Side-chain replacements in a minibinder against ribonuclease VapC

The site on ribonuclease VapC from Spirosomataceae bacterium TFI 002 poses a mixed chemical problem. Hydrophobic side chains on helices and loops lie among charged residues and exposed backbone, so a binder must cover nonpolar surface without leaving polar groups unpartnered. The starting design is a three-helix minibinder of 69 residues. All structures and effects described here come from computation, and none was measured in the laboratory.

Target sequence: MKVRNLVFDSSIWIDALNGVETQEVKLLKHCIENNDPVVIFPIIARELLQGIRQDDLYHKVLKNLKGFPIVTCDIWELEIGAADLFRSLRKKGITIRKPNDCVIAFIAIYHNLILVHNDSDFNLIASGSKLEVHKS

Starting design: QESAAEKIFSLFFDGDESEEEQFKSYFERIANSKLEPEIKALFYSALDENYAARNPNIKEIFKELYKKQ

A model of the two together, with the target as the first chain:
């Protein structure tokens, strides 16, 4: 098995919680079953929690998320880096609809992590940046 | 019946584990992984910082586990 330095976008976690079986959810489950470590970015944790409507589920997810390694960057490096990424992509004609995607992408680039996603915007970001995305 | 959410998280943590047991279990996941050393160092640091805010004893536990590497 190849070295796995993966991080999973919020949508993958949300799909897993909803019982949706995508290739990305299967990969997440495979990593867990093989005892591969999984980290979370602060913004991914927030987006996941925001997406939970049921209070009982919210509290269970919150309790479990607190057990994960939380990976981020220095605040100024993050804000400047994500803004620069967004501006660079725009200059290349790549318009990103969700500002948070550049935040997620920058943290992954900064730490040399591979992003697992099911959102075509991350493929666009990768086409114009150093972001590595997982291919199923 | 166990919800889909309970199923995914039970793969990481048993319901009966203490916070220290969860930390040790996750530490072992990092230690036994095939991740590059720089990435392991990142994940160890992120794990330690997360737990240290809630349990000051984690720094000592981390030191003991790291020695056994």
């Amino acid at each position: 098995m190849k070295v796995r330095n993966l991080v999973f976008d919020s949508s993958i976690w949300i799909d897993a919680l909803n019982g949706v079986e995508t290739q990305e959810v299967k990969l997440l489950k495979h990593c867990i079953e093989n005892n591969d470590p999984v980290v979370i970015f602060p913004i991914i944790a927030r987006e996941l929690l925001q997406g939970i409507r049921q209070d009982d589920l919210y509290h269970k997810v919150l309790k479990n998320l607190k057990g994960f390694p939380i990976v981020t960057c220095d605040i100024w490096e993050l804000e400047i880096g994500a803004a620069d990424l967004f501006r660079s992509l725009r200059k290349k004609g790549i318009t990103i609809r969700k500002p948070n995607d550049c935040v997620i992408a920058f943290i992954a680039i900064y730490h040399n992590l591979i992003l697992v996603h099911n959102d075509s915007d991350f493929n666009l970001i990768a086409s114009g940046s150093k972001l590595e995305v997982h291919k199923s | 019946q166990e919800s889909a959410a309970e199923k995914i998280f039970s793969l990481f943590f048993d319901g009966d584990e203490s916070e220290e047991e969860q930390f040790k279990s996750y530490f072992e996941r990092i230690a036994n992984s095939k991740l590059e050393p720089e990435i392991k160092a990142l994940f160890y640091s992120a794990l330690d910082e997360n737990y240290a805010a809630r349990n000051p004893n984690i720094k000592e536990i981390f030191k003991e586990l790291y020695k056994k590497q």

Every replacement is made in the binder, and each trial is compared with the running best, initially the starting design.

Trial 1. Leucine 35 to phenylalanine alters a loop residue that rests against target Val3, Arg4, Asn5 and Pro37. The modelled interaction gets weaker, and leucine stays. The variant cannot be placed reliably on the target, possibly because a rigid ring fits poorly where the smaller leucine sits.

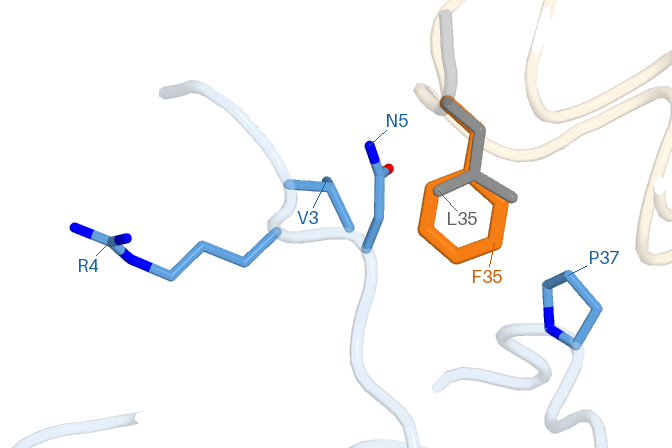
Leucine 35 to phenylalanine near target Val3, Arg4, Asn5 and Pro37, with the old side chain gray, the new one orange and target residues blue. Each close-up shows one of several predicted models, with close polar atoms joined by dashes; the discussion ignores those that don't recur across predictions.

Trial 2. Leucine 11 to tyrosine changes a first-helix contact with target Ile32. This strengthens the modelled interaction, and the variant becomes the running best. Tyr11 keeps that contact and also reaches target Glu33. A longer ring with a polar tip plausibly suits this border between nonpolar and charged surface.

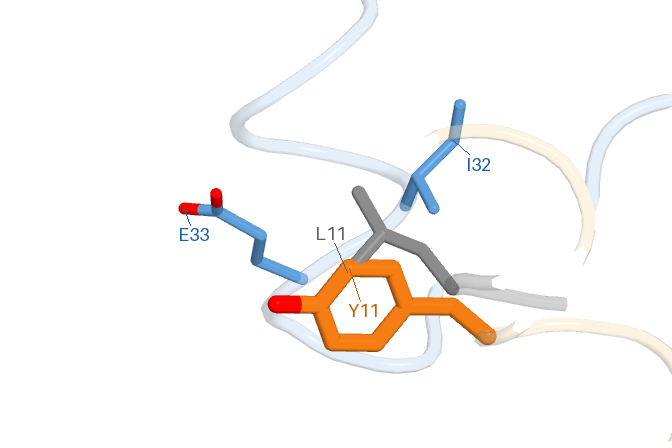
Leucine 11 to tyrosine, with target Ile32 and Glu33.

Trial 3. Leucine 35 to phenylalanine is tried with Tyr11 present, the leucine still lying against target Val3, Arg4, Asn5 and Pro37. The modelled interaction gets much weaker, so the replacement is dropped. Again no dependable pose emerges, consistent with limited room beside the target's amino-terminal segment.

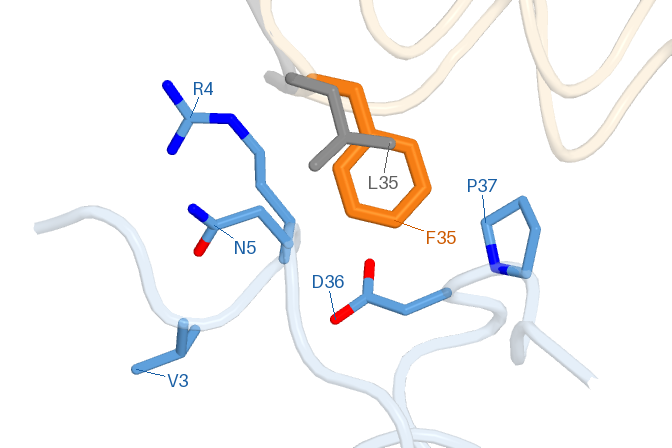
Leucine 35 to phenylalanine, with target Val3, Arg4, Asn5, Asp36 and Pro37.

Trial 4. Alanine 4 to proline affects an early first-helix residue that only grazes target Ala16, Leu17 and Gly19. The modelled interaction weakens, and alanine remains. Pro4 settles against target Gly19, while binder Phe43 gains contact with target Val71. These added contacts do not explain the loss.

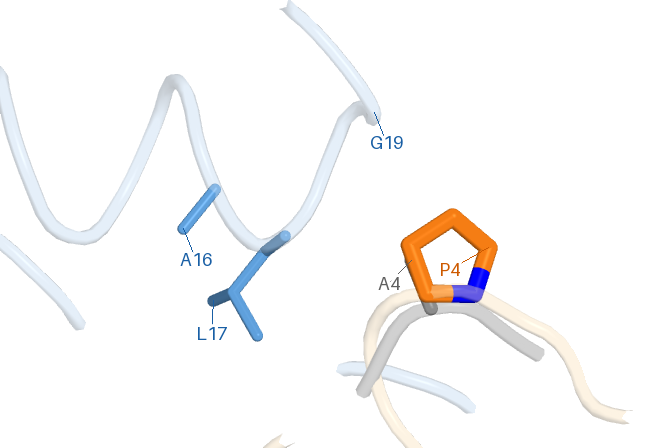
Alanine 4 to proline, with target Ala16, Leu17 and Gly19.

Trial 5. Tyrosine 51 to histidine replaces a third-helix ring that covers target Gly67 and hydrogen-bonds to its backbone. A weaker modelled interaction follows, and tyrosine is retained. His51 hardly reaches the glycine, and binder Arg29 loses contact with target Asp36. The smaller ring probably covers this exposed backbone less well.

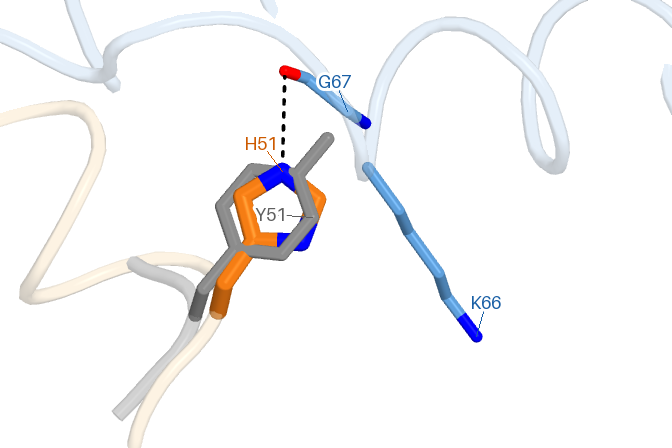
Tyrosine 51 to histidine, with target Lys66 and Gly67.

Trial 6. Arginine 54 to phenylalanine changes a third-helix residue that hydrogen-bonds to the backbone of target Lys66. The modelled interaction becomes much weaker, and arginine stays. The binder's placement is now uncertain. Phenylalanine has no side-chain donor for a backbone carbonyl, which may account for part of the loss.

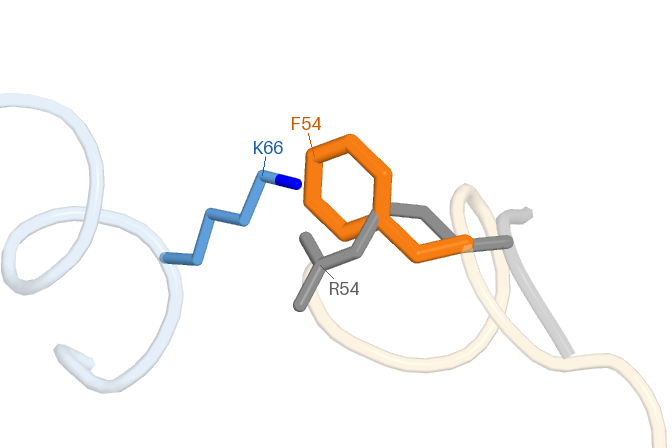
Arginine 54 to phenylalanine, with target Lys66.

Trial 7. Serine 25 to glycine concerns a second-helix position with no lasting target contact. The modelled interaction gets stronger, and Gly25 joins the running best. The glycine also stays clear of the target, but binder Glu36 gains a salt bridge to target Arg4. Any benefit is presumably indirect, perhaps a small adjustment of the helices.

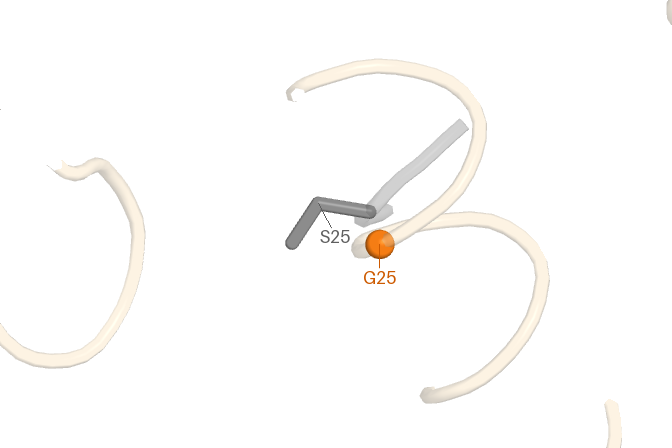
Serine 25 to glycine, with no target residue near enough to draw.

Trial 8. Isoleucine 30 to arginine is combined with asparagine 50 to glutamine. Ile30 lies against target Pro37, while Asn50 touches target Ile70 and hydrogen-bonds to the backbone of Lys66 and Phe68. Together they weaken the modelled interaction greatly, and neither is kept. No credible pose is found. A charge in a nonpolar contact or an overlong amide could be responsible, but the effects cannot be separated.

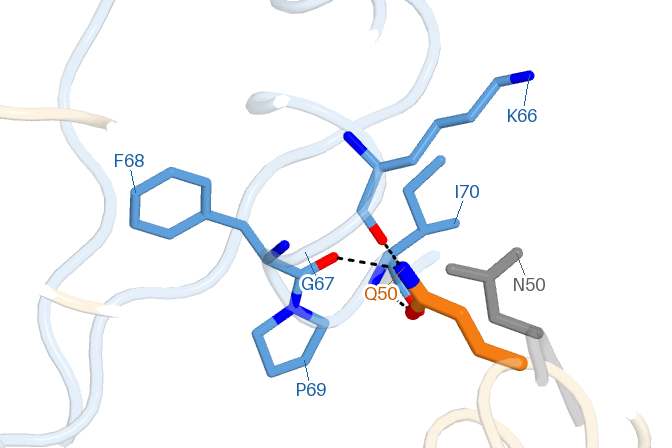
Asparagine 50 to glutamine, with target Lys66, Gly67, Phe68, Pro69 and Ile70.

Trial 9. Alanine 4 to proline returns in the Gly25 background, where the alanine touches target Leu17. The modelled interaction is essentially unchanged, and the running best stands. Pro4 contacts target Gly19 instead, and the bridge from binder Glu36 to target Arg4 disappears. Proline thus offers no advantage in either background.

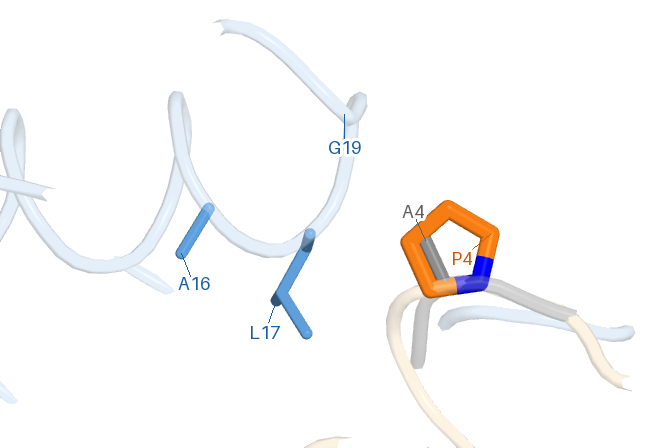
Alanine 4 to proline, with target Ala16, Leu17 and Gly19.

Trial 10. Isoleucine 39 to lysine alters a third-helix residue nestled against target Asn5 and Leu113. The modelled interaction gets weaker, and the replacement is set aside. Lys39 keeps those neighbours, adds target Asn112 and hydrogen-bonds to the backbone of target His111, but binder Glu36 loses its bridge to target Arg4. That loss may offset the local gains.

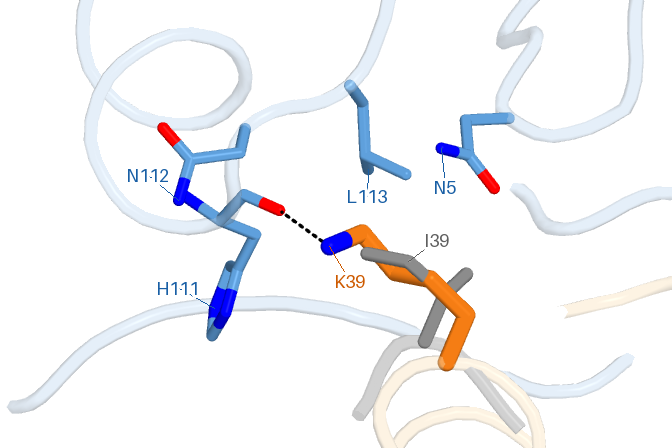
Isoleucine 39 to lysine, with target Asn5, His111, Asn112 and Leu113.

Trial 11. Aspartate 48 to tyrosine changes a third-helix residue that does not consistently touch the target. The modelled interaction strengthens, and Tyr48 is carried forward. The tyrosine finds no steady target partner either, and the bridge between binder Glu36 and target Arg4 is lost. The contacts leave the gain unexplained, though that bridge is evidently dispensable.

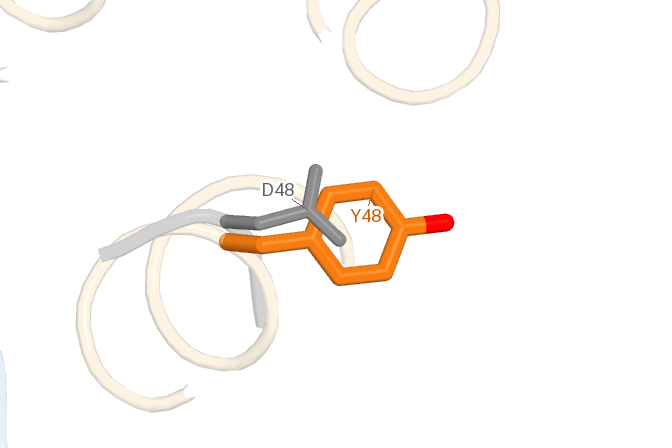
Aspartate 48 to tyrosine, with no target residue within drawing range.

Trial 12. Tyrosine 51 to histidine and arginine 54 to phenylalanine are made together, at residues that hydrogen-bond to the backbone of target Gly67 and Lys66, respectively. The pair gives a weaker modelled interaction and is discarded. This time His51 preserves both the bond and the packing at Gly67, whereas Phe54 has no lasting target contact. The missing bond to Lys66 is a plausible cause, although each replacement was also unfavorable alone.

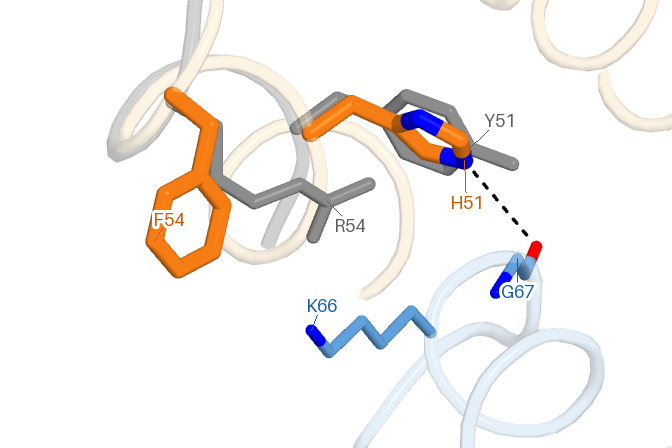
Tyrosine 51 to histidine and arginine 54 to phenylalanine, with target Lys66 and Gly67.

Trial 13. Glycine 15 to aspartate accompanies isoleucine 39 to lysine. Gly15, in a loop, brushes target Lys63, and Ile39 now contacts only target Asn5. The modelled interaction gets stronger, and both enter the running best. Asp15 remains marginally in touch with Lys63, while Lys39 contacts target Asn5, Asn112 and Leu113 and bonds to the His111 backbone. Aspartate may attract the target's lysine, and Lys39 no longer has a Glu36 bridge to disturb, but neither replacement can be credited alone.

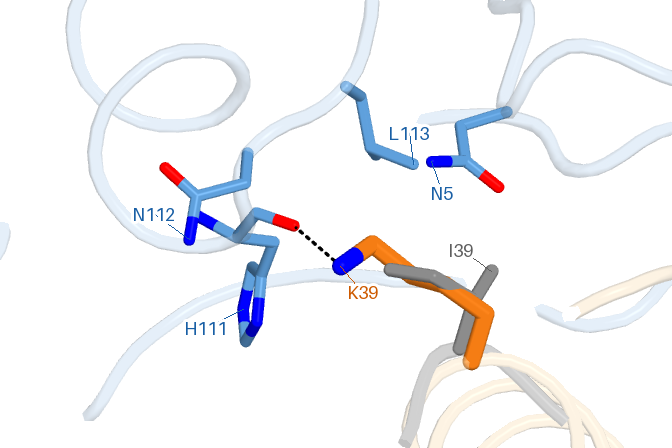
Isoleucine 39 to lysine, with target Asn5, His111, Asn112 and Leu113.

Trial 14. Glutamate 6 to aspartate shortens a first-helix residue that lies against target Lys60 and forms a salt bridge with it. The result is a stronger modelled interaction, and Asp6 is adopted. Its contacts match those of glutamate and so do not explain the gain, though a shorter side chain might hold the bridge with less loss of freedom.

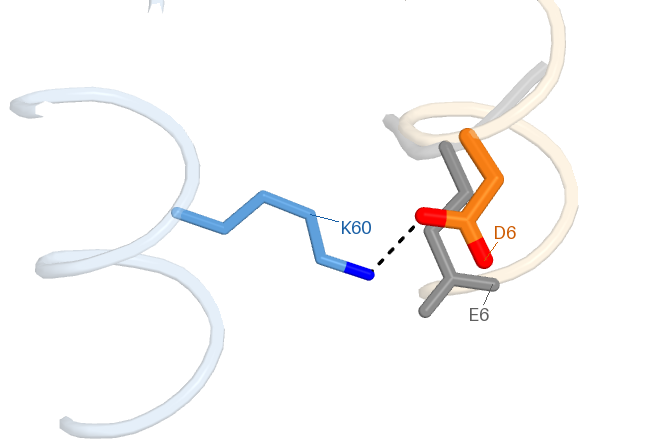
Glutamate 6 to aspartate, with target Lys60.

Trial 15. Lysine 34 to glutamate reverses the charge of a loop residue that has no regular target partner. The modelled interaction stays about the same, and lysine remains. Glu34 only skims target Arg4, probably too loosely for the opposite charges to matter.

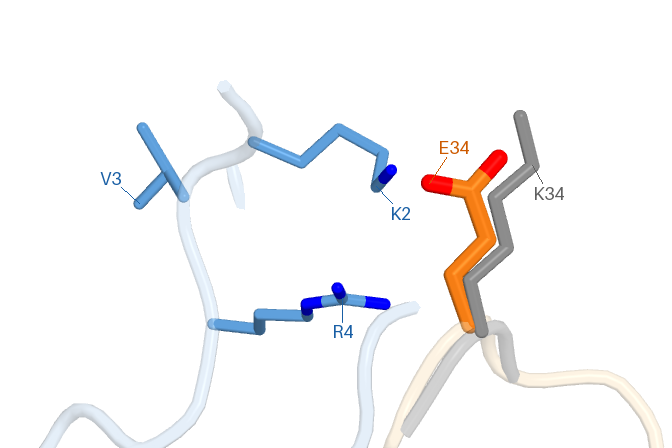
Lysine 34 to glutamate, with target Lys2, Val3 and Arg4.

Trial 16. Leucine 47 to glutamate replaces a third-helix residue that sits against target Pro69. The modelled interaction gets far weaker, and leucine is kept. The variant has no trustworthy placement. A carboxylate pressed against the proline ring would probably shed water without gaining a polar partner.

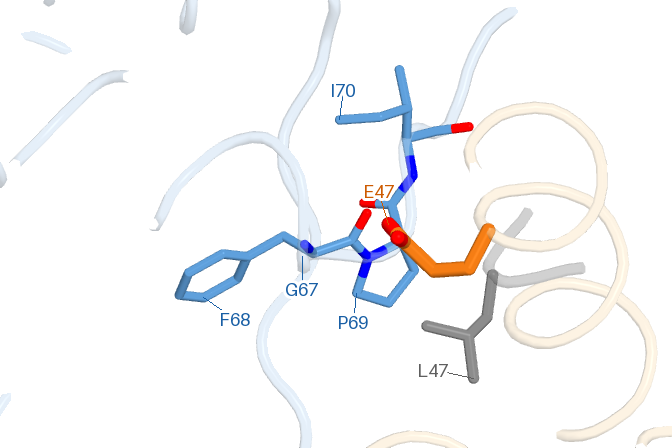
Leucine 47 to glutamate, laid onto the earlier design's pose, with target Gly67, Phe68, Pro69 and Ile70.

Trial 17. Phenylalanine 12 to isoleucine changes a first-helix ring that meets target Ile32, Val38 and Phe68. This weakens the modelled interaction, so phenylalanine stays. Ile12 retains Ile32 and Phe68 but misses Val38, while binder Arg29 gains a hydrogen bond to the target's Ile32 backbone. The shorter side chain appears to underfill this hydrophobic patch.

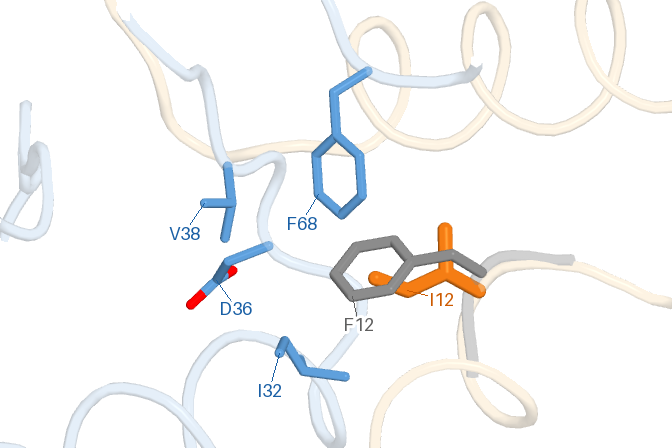
Phenylalanine 12 to isoleucine, with target Ile32, Asp36, Val38 and Phe68.

Trial 18. Isoleucine 8 to leucine is paired with phenylalanine 12 to isoleucine. Ile8 contacts target Ala16 and Leu17, and Phe12 contacts target Ile32, Val38 and Phe68. The modelled interaction gets weaker, and both are rejected. Leu8 switches to target Trp13 and Ile32, while Ile12 again misses Val38 and binder Arg29 again bonds to the Ile32 backbone. Leucine apparently cannot compensate for the missing ring.

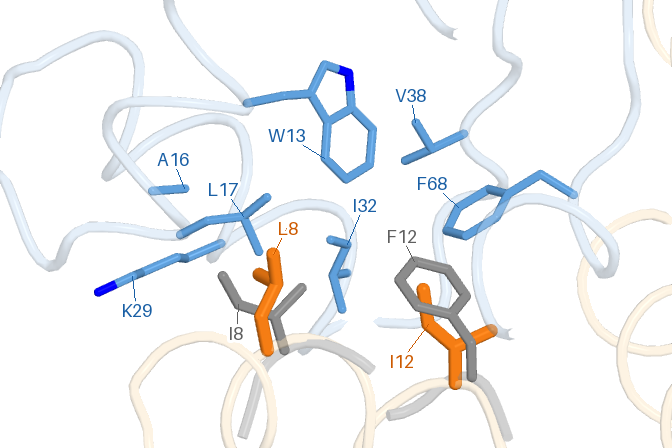
Isoleucine 8 to leucine and phenylalanine 12 to isoleucine, with target Trp13, Ala16, Leu17, Ile32, Val38 and Phe68.

The best design overall comes from trial 14 and carries Asp6, Tyr11, Asp15, Gly25, Lys39 and Tyr48. Its modelled interaction is much stronger than that of the starting design, and its interface is predicted with confidence.

Final design: QESAADKIFSYFFDDDESEEEQFKGYFERIANSKLEPEKKALFYSALYENYAARNPNIKEIFKELYKKQ

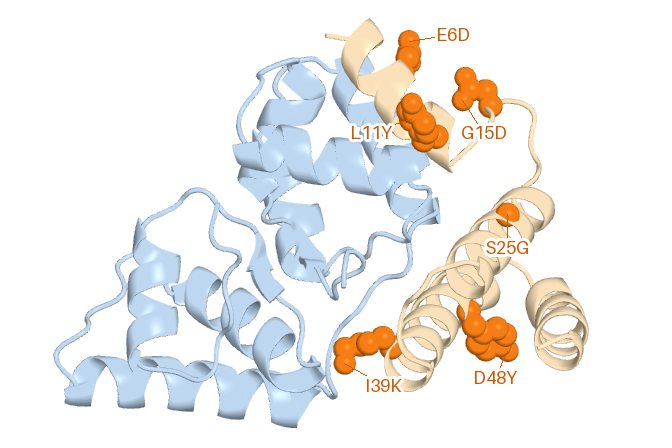
The final complex, with the target pale blue, the binder pale orange and side chains that differ from the start as orange spheres.

The predictions favor a hydrophobic centre, with binder Phe12 spanning target Ile32, Val38 and Phe68, Leu47 against target Pro69, and Leu35 beside target Val3 and Pro37. Binder Phe9, Phe13, Tyr26 and Phe43 extend this surface, although they were never varied. Along the target backbone from Lys66 to Phe68, the preferred design supplies hydrogen-bond donors through Asn50, Tyr51 and Arg54. At the margins, the predictions favor binder Tyr11 beside target Ile32 and Glu33, and Asp6 opposite target Lys60. Binder Lys39 is favored only in a design that also carries Asp15, while Gly25 and Tyr48 seem to help indirectly. The models argue against phenylalanine at binder position 35 or 54, glutamate at 47, isoleucine at 12, histidine at 51, and Arg30 combined with Gln50.